Mutating a nanobody against a beta-lactamase hydrolase-like protein

The target is a beta-lactamase hydrolase-like protein with a phosphatase-like domain, from Cyanobacteriota.

Target sequence: MFKNITENLAVGSITDVETLTEIQEKGYKTLIDLCPLAEGNKLDEATMKNLGFDYVSIPVSMQTLNQQTLNSFITAVKESSQPIYTRCASGLRASVFTLITLAMQEHWTEEKYQREFNTLGLQHKPNCPLADFAHTCLTE

Starting nanobody, numbered sequentially rather than by an antibody scheme: EVQLVESGGGQVETGGSLRLSCQASGSTSSISAMAWFRQRPGKEREFVATIRISDGKTTYGSSVKGRFTISRDNAKSTVYLQMNSLKPEDTAVYYCYAVGEFSESWGQGTQVTVSS

Modelled complex:
Amino acid sequence: MFKNITENLAVGSITDVETLTEIQEKGYKTLIDLCPLAEGNKLDEATMKNLGFDYVSIPVSMQTLNQQTLNSFITAVKESSQPIYTRCASGLRASVFTLITLAMQEHWTEEKYQREFNTLGLQHKPNCPLADFAHTCLTE
Amino acid sequence: EVQLVESGGGQVETGGSLRLSCQASGSTSSISAMAWFRQRPGKEREFVATIRISDGKTTYGSSVKGRFTISRDNAKSTVYLQMNSLKPEDTAVYYCYAVGEFSESWGQGTQVTVSS
């Protein structure tokens, strides 16, 4: 999965070096990786740097799904060289964190957030902690 | 829910070897990786090794790379940690960990003690 949210922010789940090389050659400067190491889907930092990315690791797991991690992500988006590609295993974490960041910056309603999420073709499971987290962030 | 049971801990001399086992049971179809963590005395729990279920890809913490090997038995929901060239600083409680996207389970831990 590779989907543009804005001209400078993309999200997805790309793992293979050939496709990541293509993303870097399109001008993407920063890769934000939300996969925790123990999940087995984290990209190798040295490999990403050799491809030409600035690599940023912000692990998002059951233990780190909280405001402090979101704040780290918001800071990384603000301070990193654009365009930015943010990825996780399925693209769901990357999409939610990026959309929350935009919703806060541009003062979206939760309805607008939900419309933008729906355009990505992703779906939350029933009782999804990530959906609950997004709702909390957008209503508090 | 996934239950994890560790075994194989114990006491061994510096330079020795131990093999830990972790058996997973319950709702194991949601697991994408199994891993080992350890908690050394007075320290926070730290990553040791992980194995991805789909293809067997392994990743190691820097302090154990080259000395420890994670593997799994495809016929049994069991993951192993072979620990070679053990050092006193490897003394810890070793925890089995199973993870999927937004799911996780921890074992109760098994003590490994490496004597001088």
């Amino acid at each position: 999965m590779f989907k543009n949210i804005t001209e400078n922010l993309a999200v997805g789940s790309i793992t293979d070096v050939e496709t990541l090389t293509e993303i870097q050659e399109k001008g993407y400067k920063t890769l934000i990786d939300l996969c925790p190491l123990a999940e087995g889907n984290k990209l190798d930092e040295a490999t990403m740097k050799n491809l030409g990315f600035d690599y940023v690791s912000i692990p998002v797991s059951m233990q780190t799904l909280n405001q402090q991690t979101l704040n780290s992500f918001i800071t990384a988006v603000k301070e990193s060289s654009q365009p930015i590609y943010t990825r996780c295993a399925s693209g769901l974490r990357a999409s939610v964190f990026t959309l929350i960041t935009l919703a806060m910056q541009e003062h979206w309603t939760e309805e607008k957030y939900q419309r933008e999420f729906n355009t990505l073709g992703l779906q939350h499971k029933p009782n999804c902690p990530l959906a609950d987290f997004a709702h909390t962030c957008l209503t508090e | 829910e996934v239950q994890l049971v560790e075994s194989g801990g114990g006491q061994v001399e510096t330079g020795g070897s131990l093999r830990l086992s972790c058996q997973a049971s319950g709702s194991t179809s949601s697991i994408s990786a199994m891993a080992w963590f350890r908690q050394r005395p007075g320290k926070e729990r730290e990553f040791v090794a992980t194995i991805r279920i789909s293809d067997g890809k392994t990743t190691y913490g820097s302090s154990v790379k080259g000395r420890f090997t994670i593997s799994r038995d495809n016929a049994k929901s069991t993951v192993y940690l072979q620990m070679n060239s053990l050092k006193p600083e490897d003394t810890a409680v070793y925890y089995c960990y199973a993870v999927g996207e937004f799911s996780e389970s921890w074992g109760q831990g098994t003590q490994v003690t490496v004597s001088s």

All structures and binding effects described here are predictions, however plausible, and none has been measured.

The first design makes the mutation F102->T in the nanobody's CDR3 loop, which is computed to be favorable. Phenylalanine lies against the target's M62, L65, R93 and L130, whereas the smaller threonine touches P129 and L130. The ring may be too bulky for the loop to sit comfortably. T102 enters the working design.

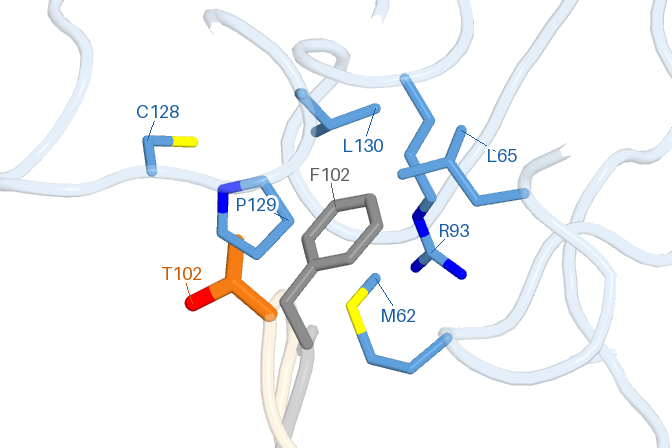
F102->T near target M62, R93, P129 and L130, with the old side chain in gray, the new one in orange and target residues in blue. Dashes in these pictures mark polar contacts in a single prediction; the discussion ignores those that don't recur across predictions.

Y97->W, at the base of CDR3, is computed to be strongly unfavorable. Both rings rest on the target's A38, but with tryptophan the nanobody's E101 trades its hydrogen bond to target S90 for a salt bridge to target K125. The larger ring seems to displace the loop, so Y97 stays.

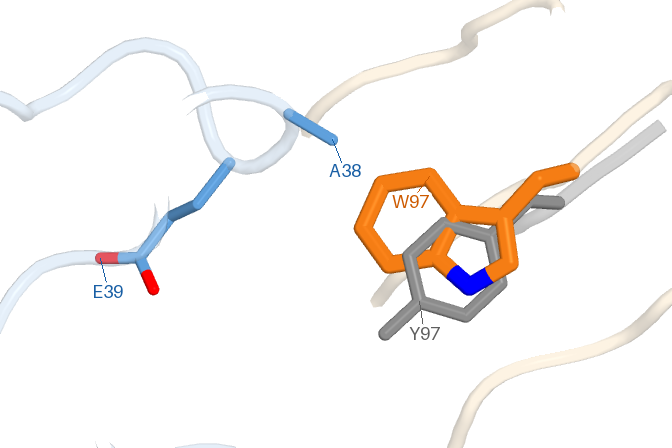
Y97->W beside target A38 and E39.

For E101->Y in CDR3, the computed effect is unfavorable. Glutamate hydrogen bonds to the target's S90, while tyrosine leans on the target's K125 instead. That packing apparently cannot replace a carboxylate accepting a hydrogen bond, and E101 is kept.

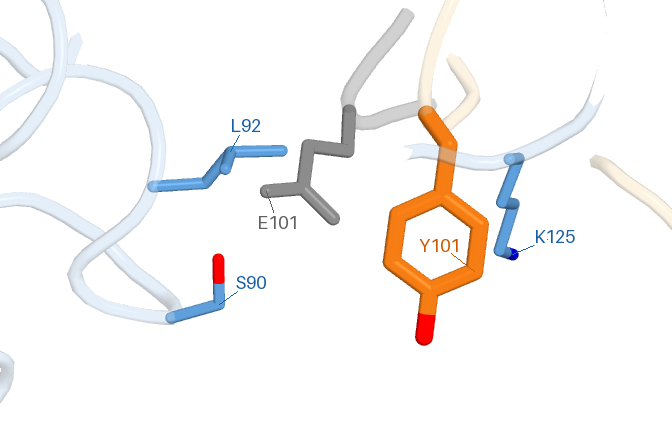
E101->Y with target S90, L92 and K125.

Further along CDR3, E104->L is computed to be highly unfavorable. Leucine touches the target's M62 and Q63 just as glutamate does, but it removes a negative charge, and the nanobody's E101 loses its bond to target S90. Hydrophobic contact alone appears insufficient here, and the mutation is dropped.

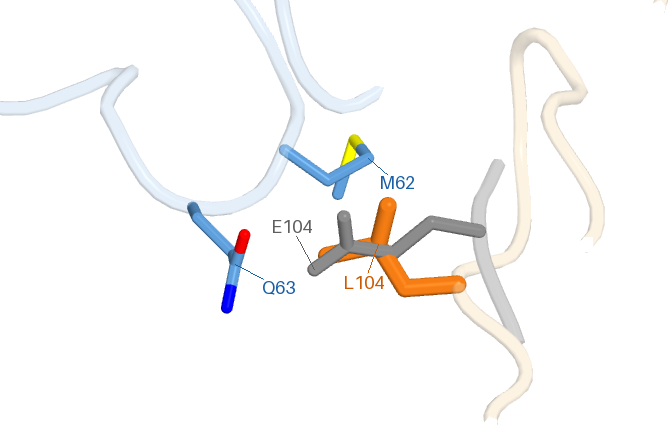
E104->L beside target M62 and Q63.

At the same position, E104->D is computed to be favorable. Aspartate keeps the charge and the contact with the target's M62, and it forms a hydrogen bond to the target's Q63. Being one carbon shorter probably places the carboxylate better against that amide. The working design now carries T102 and D104.

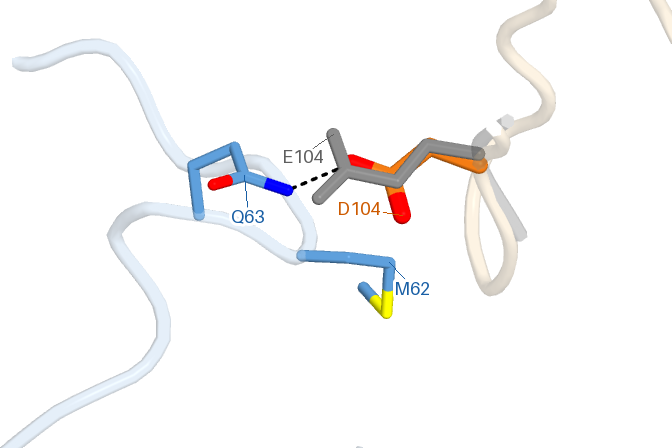
E104->D beside target M62 and Q63.

The computed effect of S103->G in CDR3 is very unfavorable. Either residue only grazes the target's M62, but the neighboring E101 loses its contacts with target S90 and R93, and framework residue F47 leaves target A38. Glycine allows more backbone conformations and may loosen the loop. Serine is retained.

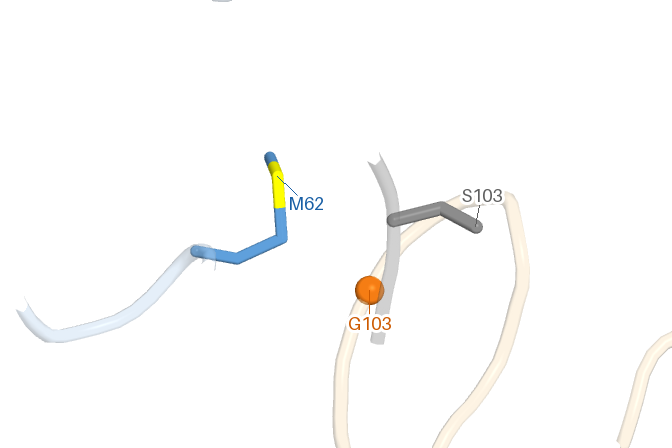
S103->G near target M62.

Reversing the first mutation with T102->F is computed to be strongly unfavorable. In the current model threonine rests on the target's C128, while phenylalanine reaches P129 and L130. The nanobody's E101 loses a salt bridge it now makes with target R93, and D104 comes away from target M62. The ring seems to unseat its neighbors, so T102 stays.

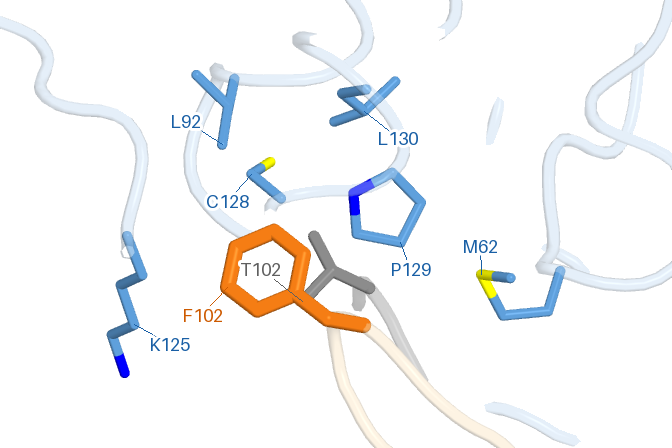
T102->F near target C128, P129 and L130.

In CDR2, R52->K is computed to be unfavorable. Arginine hydrogen bonds to both the backbone of the target's G40 and to its N41. Lysine keeps the charge and the N41 bond but merely touches G40. Arginine's broad guanidinium group is probably better at serving two partners, and it is kept.

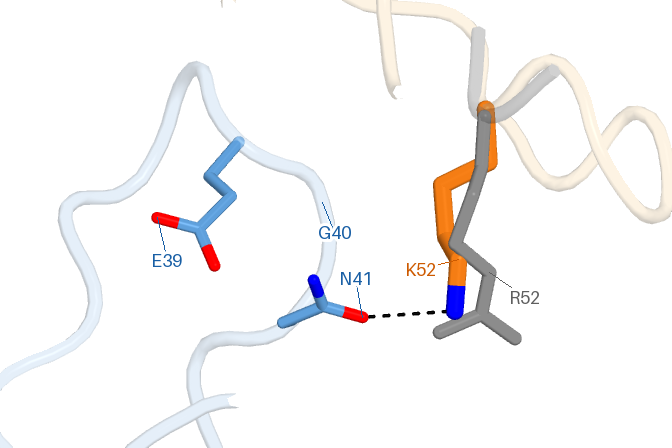
R52->K with target E39, G40 and N41.

A33->N in CDR1 yields a design computed to be much less favorable. Both residues contact the target's E39, but with asparagine the nanobody's R52 loses both hydrogen bonds and T102 leaves target C128. There seems to be little room for a larger, polar side chain, so alanine remains.

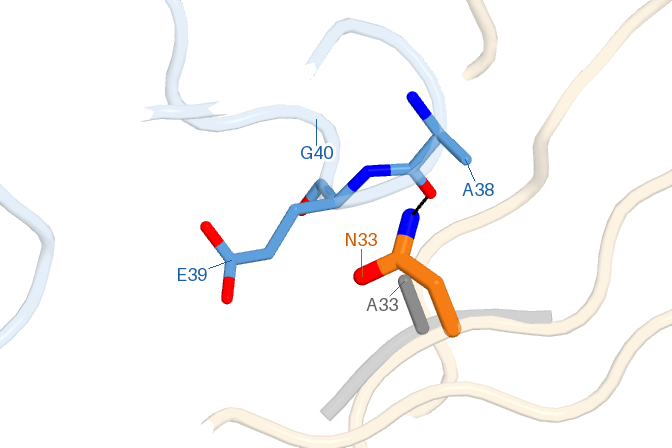
A33->N with target A38, E39 and G40.

The CDR3 mutation G100->D is computed to be highly unfavorable. Neither residue makes lasting contact with the target, yet the nanobody's D104 loses its hydrogen bond to target Q63. The loop may need a backbone shape that suits glycine, or may tolerate another negative charge poorly. G100 is kept.

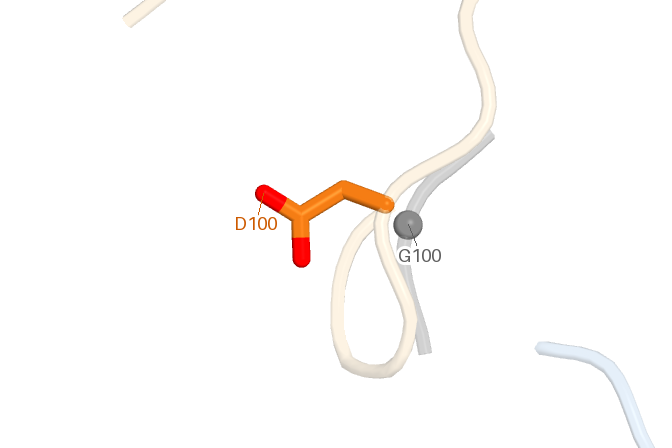
G100->D in close-up, with no target residue near enough to be drawn.

With D104->N, the computed change is strongly unfavorable. Asparagine is nearly the same size as aspartate but neutral. It still touches the target's M62 but loses the bond to Q63, while the nanobody's E101 shifts from target S90 and R93 to K125. As with leucine, removing the charge coincides with a disturbed loop. D104 stays.

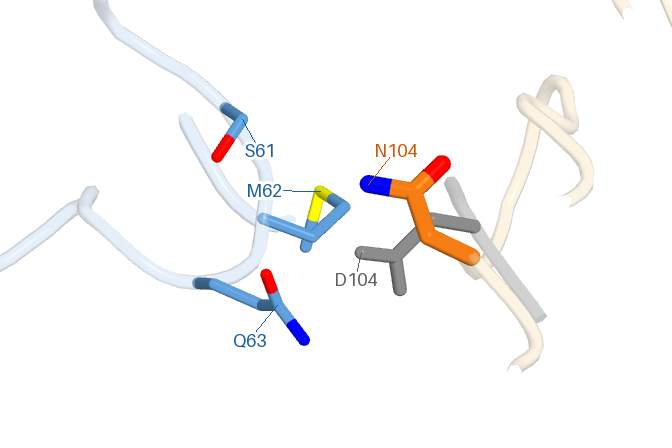
D104->N with target S61, M62 and Q63.

T102->W is computed to be unfavorable. In place of threonine's contact with the target's C128, tryptophan spreads across S61, M62, L65, R93, P129 and L130. Meanwhile the nanobody's E101 loses its hydrogen bond to target S90 and its salt bridge to target R93. The added packing apparently does not repay those losses, and threonine is retained.

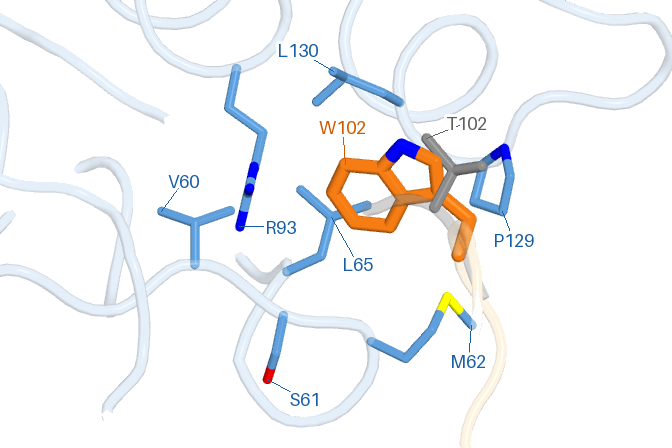
T102->W among target S61, M62, L65, R93, P129 and L130.

The CDR3 mutation V99->P is computed to be favorable. Valine only brushes the target's A38 and E39, whereas proline settles against E39, and the nanobody's E101 gains packing on target A89 and S90. Proline restricts the backbone and may hold the loop in a shape that seats E101 well. P99 joins T102 and D104 in the working design.

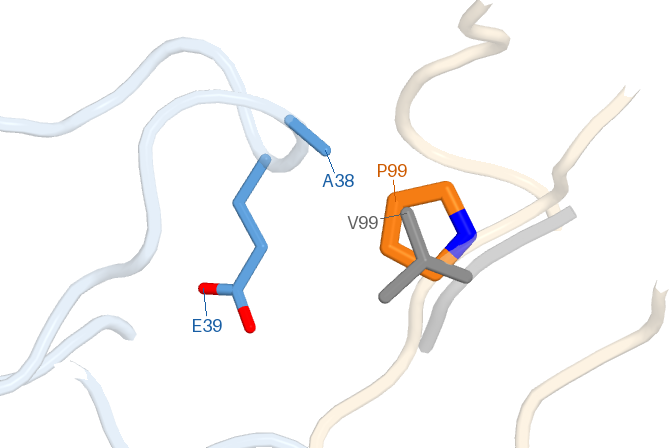
V99->P beside target A38 and E39.

On this background, T102->M is computed to be very unfavorable. Methionine leaves the target's C128 for the same broad patch that tryptophan covers. The nanobody's E101 loses its new packing on target A89 and S90, and R52 loses its bond to target N41. Even a flexible side chain seems too large here, so T102 remains.

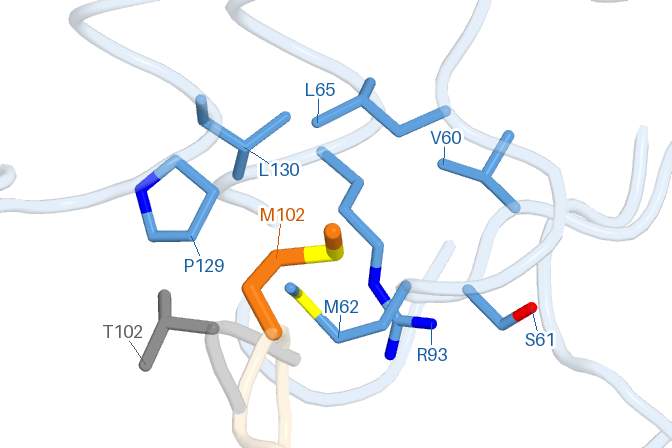
T102->M among target S61, M62, L65, R93, P129 and L130.

Calculations rate S103->Y as unfavorable. Serine scarcely reaches the target's M62, and tyrosine adds only glancing contacts with P126 and N127. The contacts do not explain the decline, and the working design is unchanged.

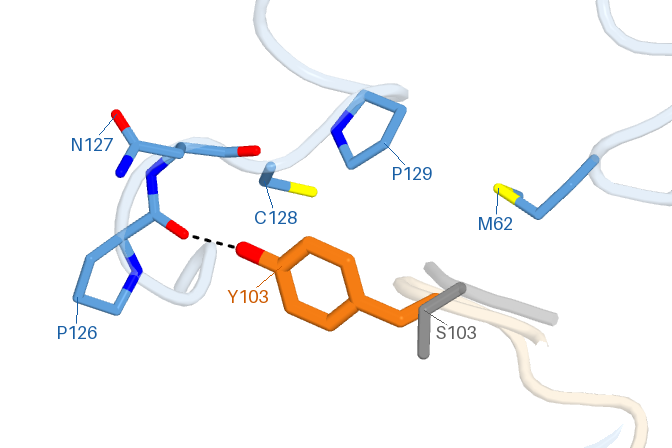
S103->Y near target M62, P126 and N127.

D104->N, now alongside P99, is computed to be strongly unfavorable. This time asparagine preserves both the contact with the target's M62 and the hydrogen bond to Q63, so a missing bond cannot be the reason. Together with the leucine result, this suggests that the negative charge itself matters. Aspartate is kept.

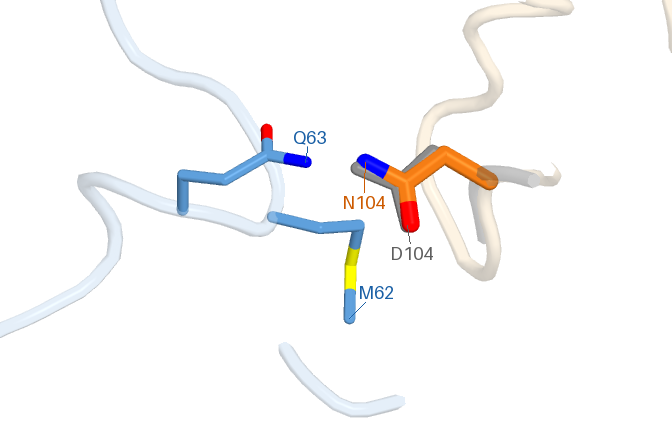
D104->N beside target M62 and Q63.

In the presence of P99, S103->G is computed to be unfavorable. Both residues remain at the fringe of the target's M62, and no contact change accounts for the result. The penalty is smaller than before, perhaps because proline offsets some of glycine's flexibility. S103 stays.

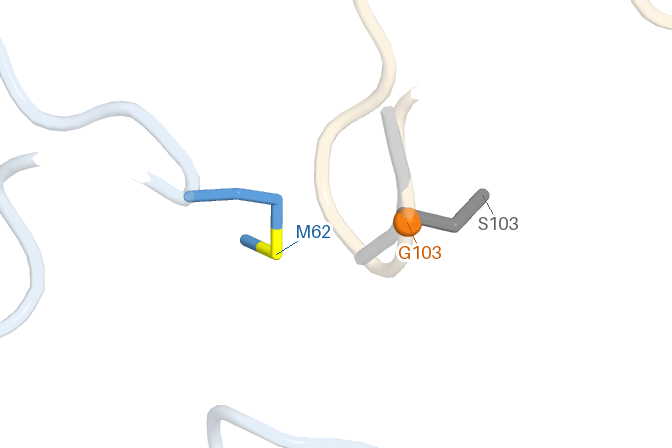
S103->G near target M62.

The best design overall combines V99->P, F102->T and E104->D. It is computed to be far more favorable than the starting nanobody, and its interface is predicted with confidence.

Final sequence: EVQLVESGGGQVETGGSLRLSCQASGSTSSISAMAWFRQRPGKEREFVATIRISDGKTTYGSSVKGRFTISRDNAKSTVYLQMNSLKPEDTAVYYCYAPGETSDSWGQGTQVTVSS

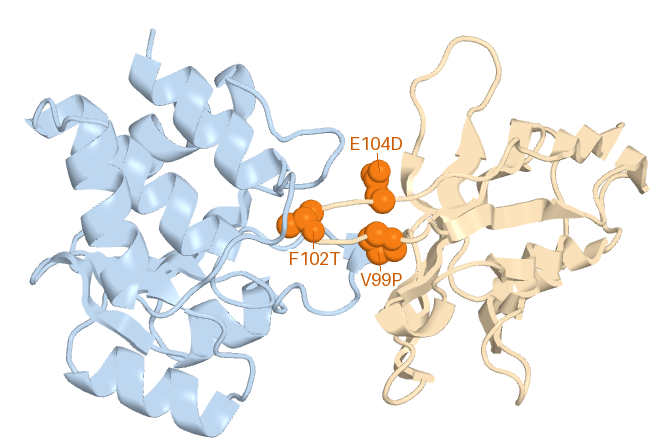
The whole final complex, with the target in pale blue, the nanobody in pale orange and the side chains that differ from the start as orange spheres.

The predictions favor a binder that fits closely around the target's L37 to N41. The nanobody's A35, F37, F47, T50 and Y97 surround target A38, with T50 bonding to its backbone, while A33 and P99 rest on target E39. This region prefers a small residue at nanobody position 33, tyrosine over tryptophan at 97, and arginine at 52 to bond with both target G40 and N41.

In CDR3, the predictions favor two acidic side chains with a small residue close by. Glutamate at 101 hydrogen bonds to target S90 and pairs with target R93. Aspartate at 104 touches target M62 and bonds to target Q63, against which the nanobody's W106 also rests. Between them, threonine at 102 sits on target C128, while proline at 99, glycine at 100 and serine at 103 probably support the loop's shape.

The changes to avoid, by these predictions, are large hydrophobic residues at 102, neutral replacements at 101 or 104, aspartate at 100, and glycine or tyrosine at 103. Extra contact with this target tends not to help when it displaces the polar interactions already in place.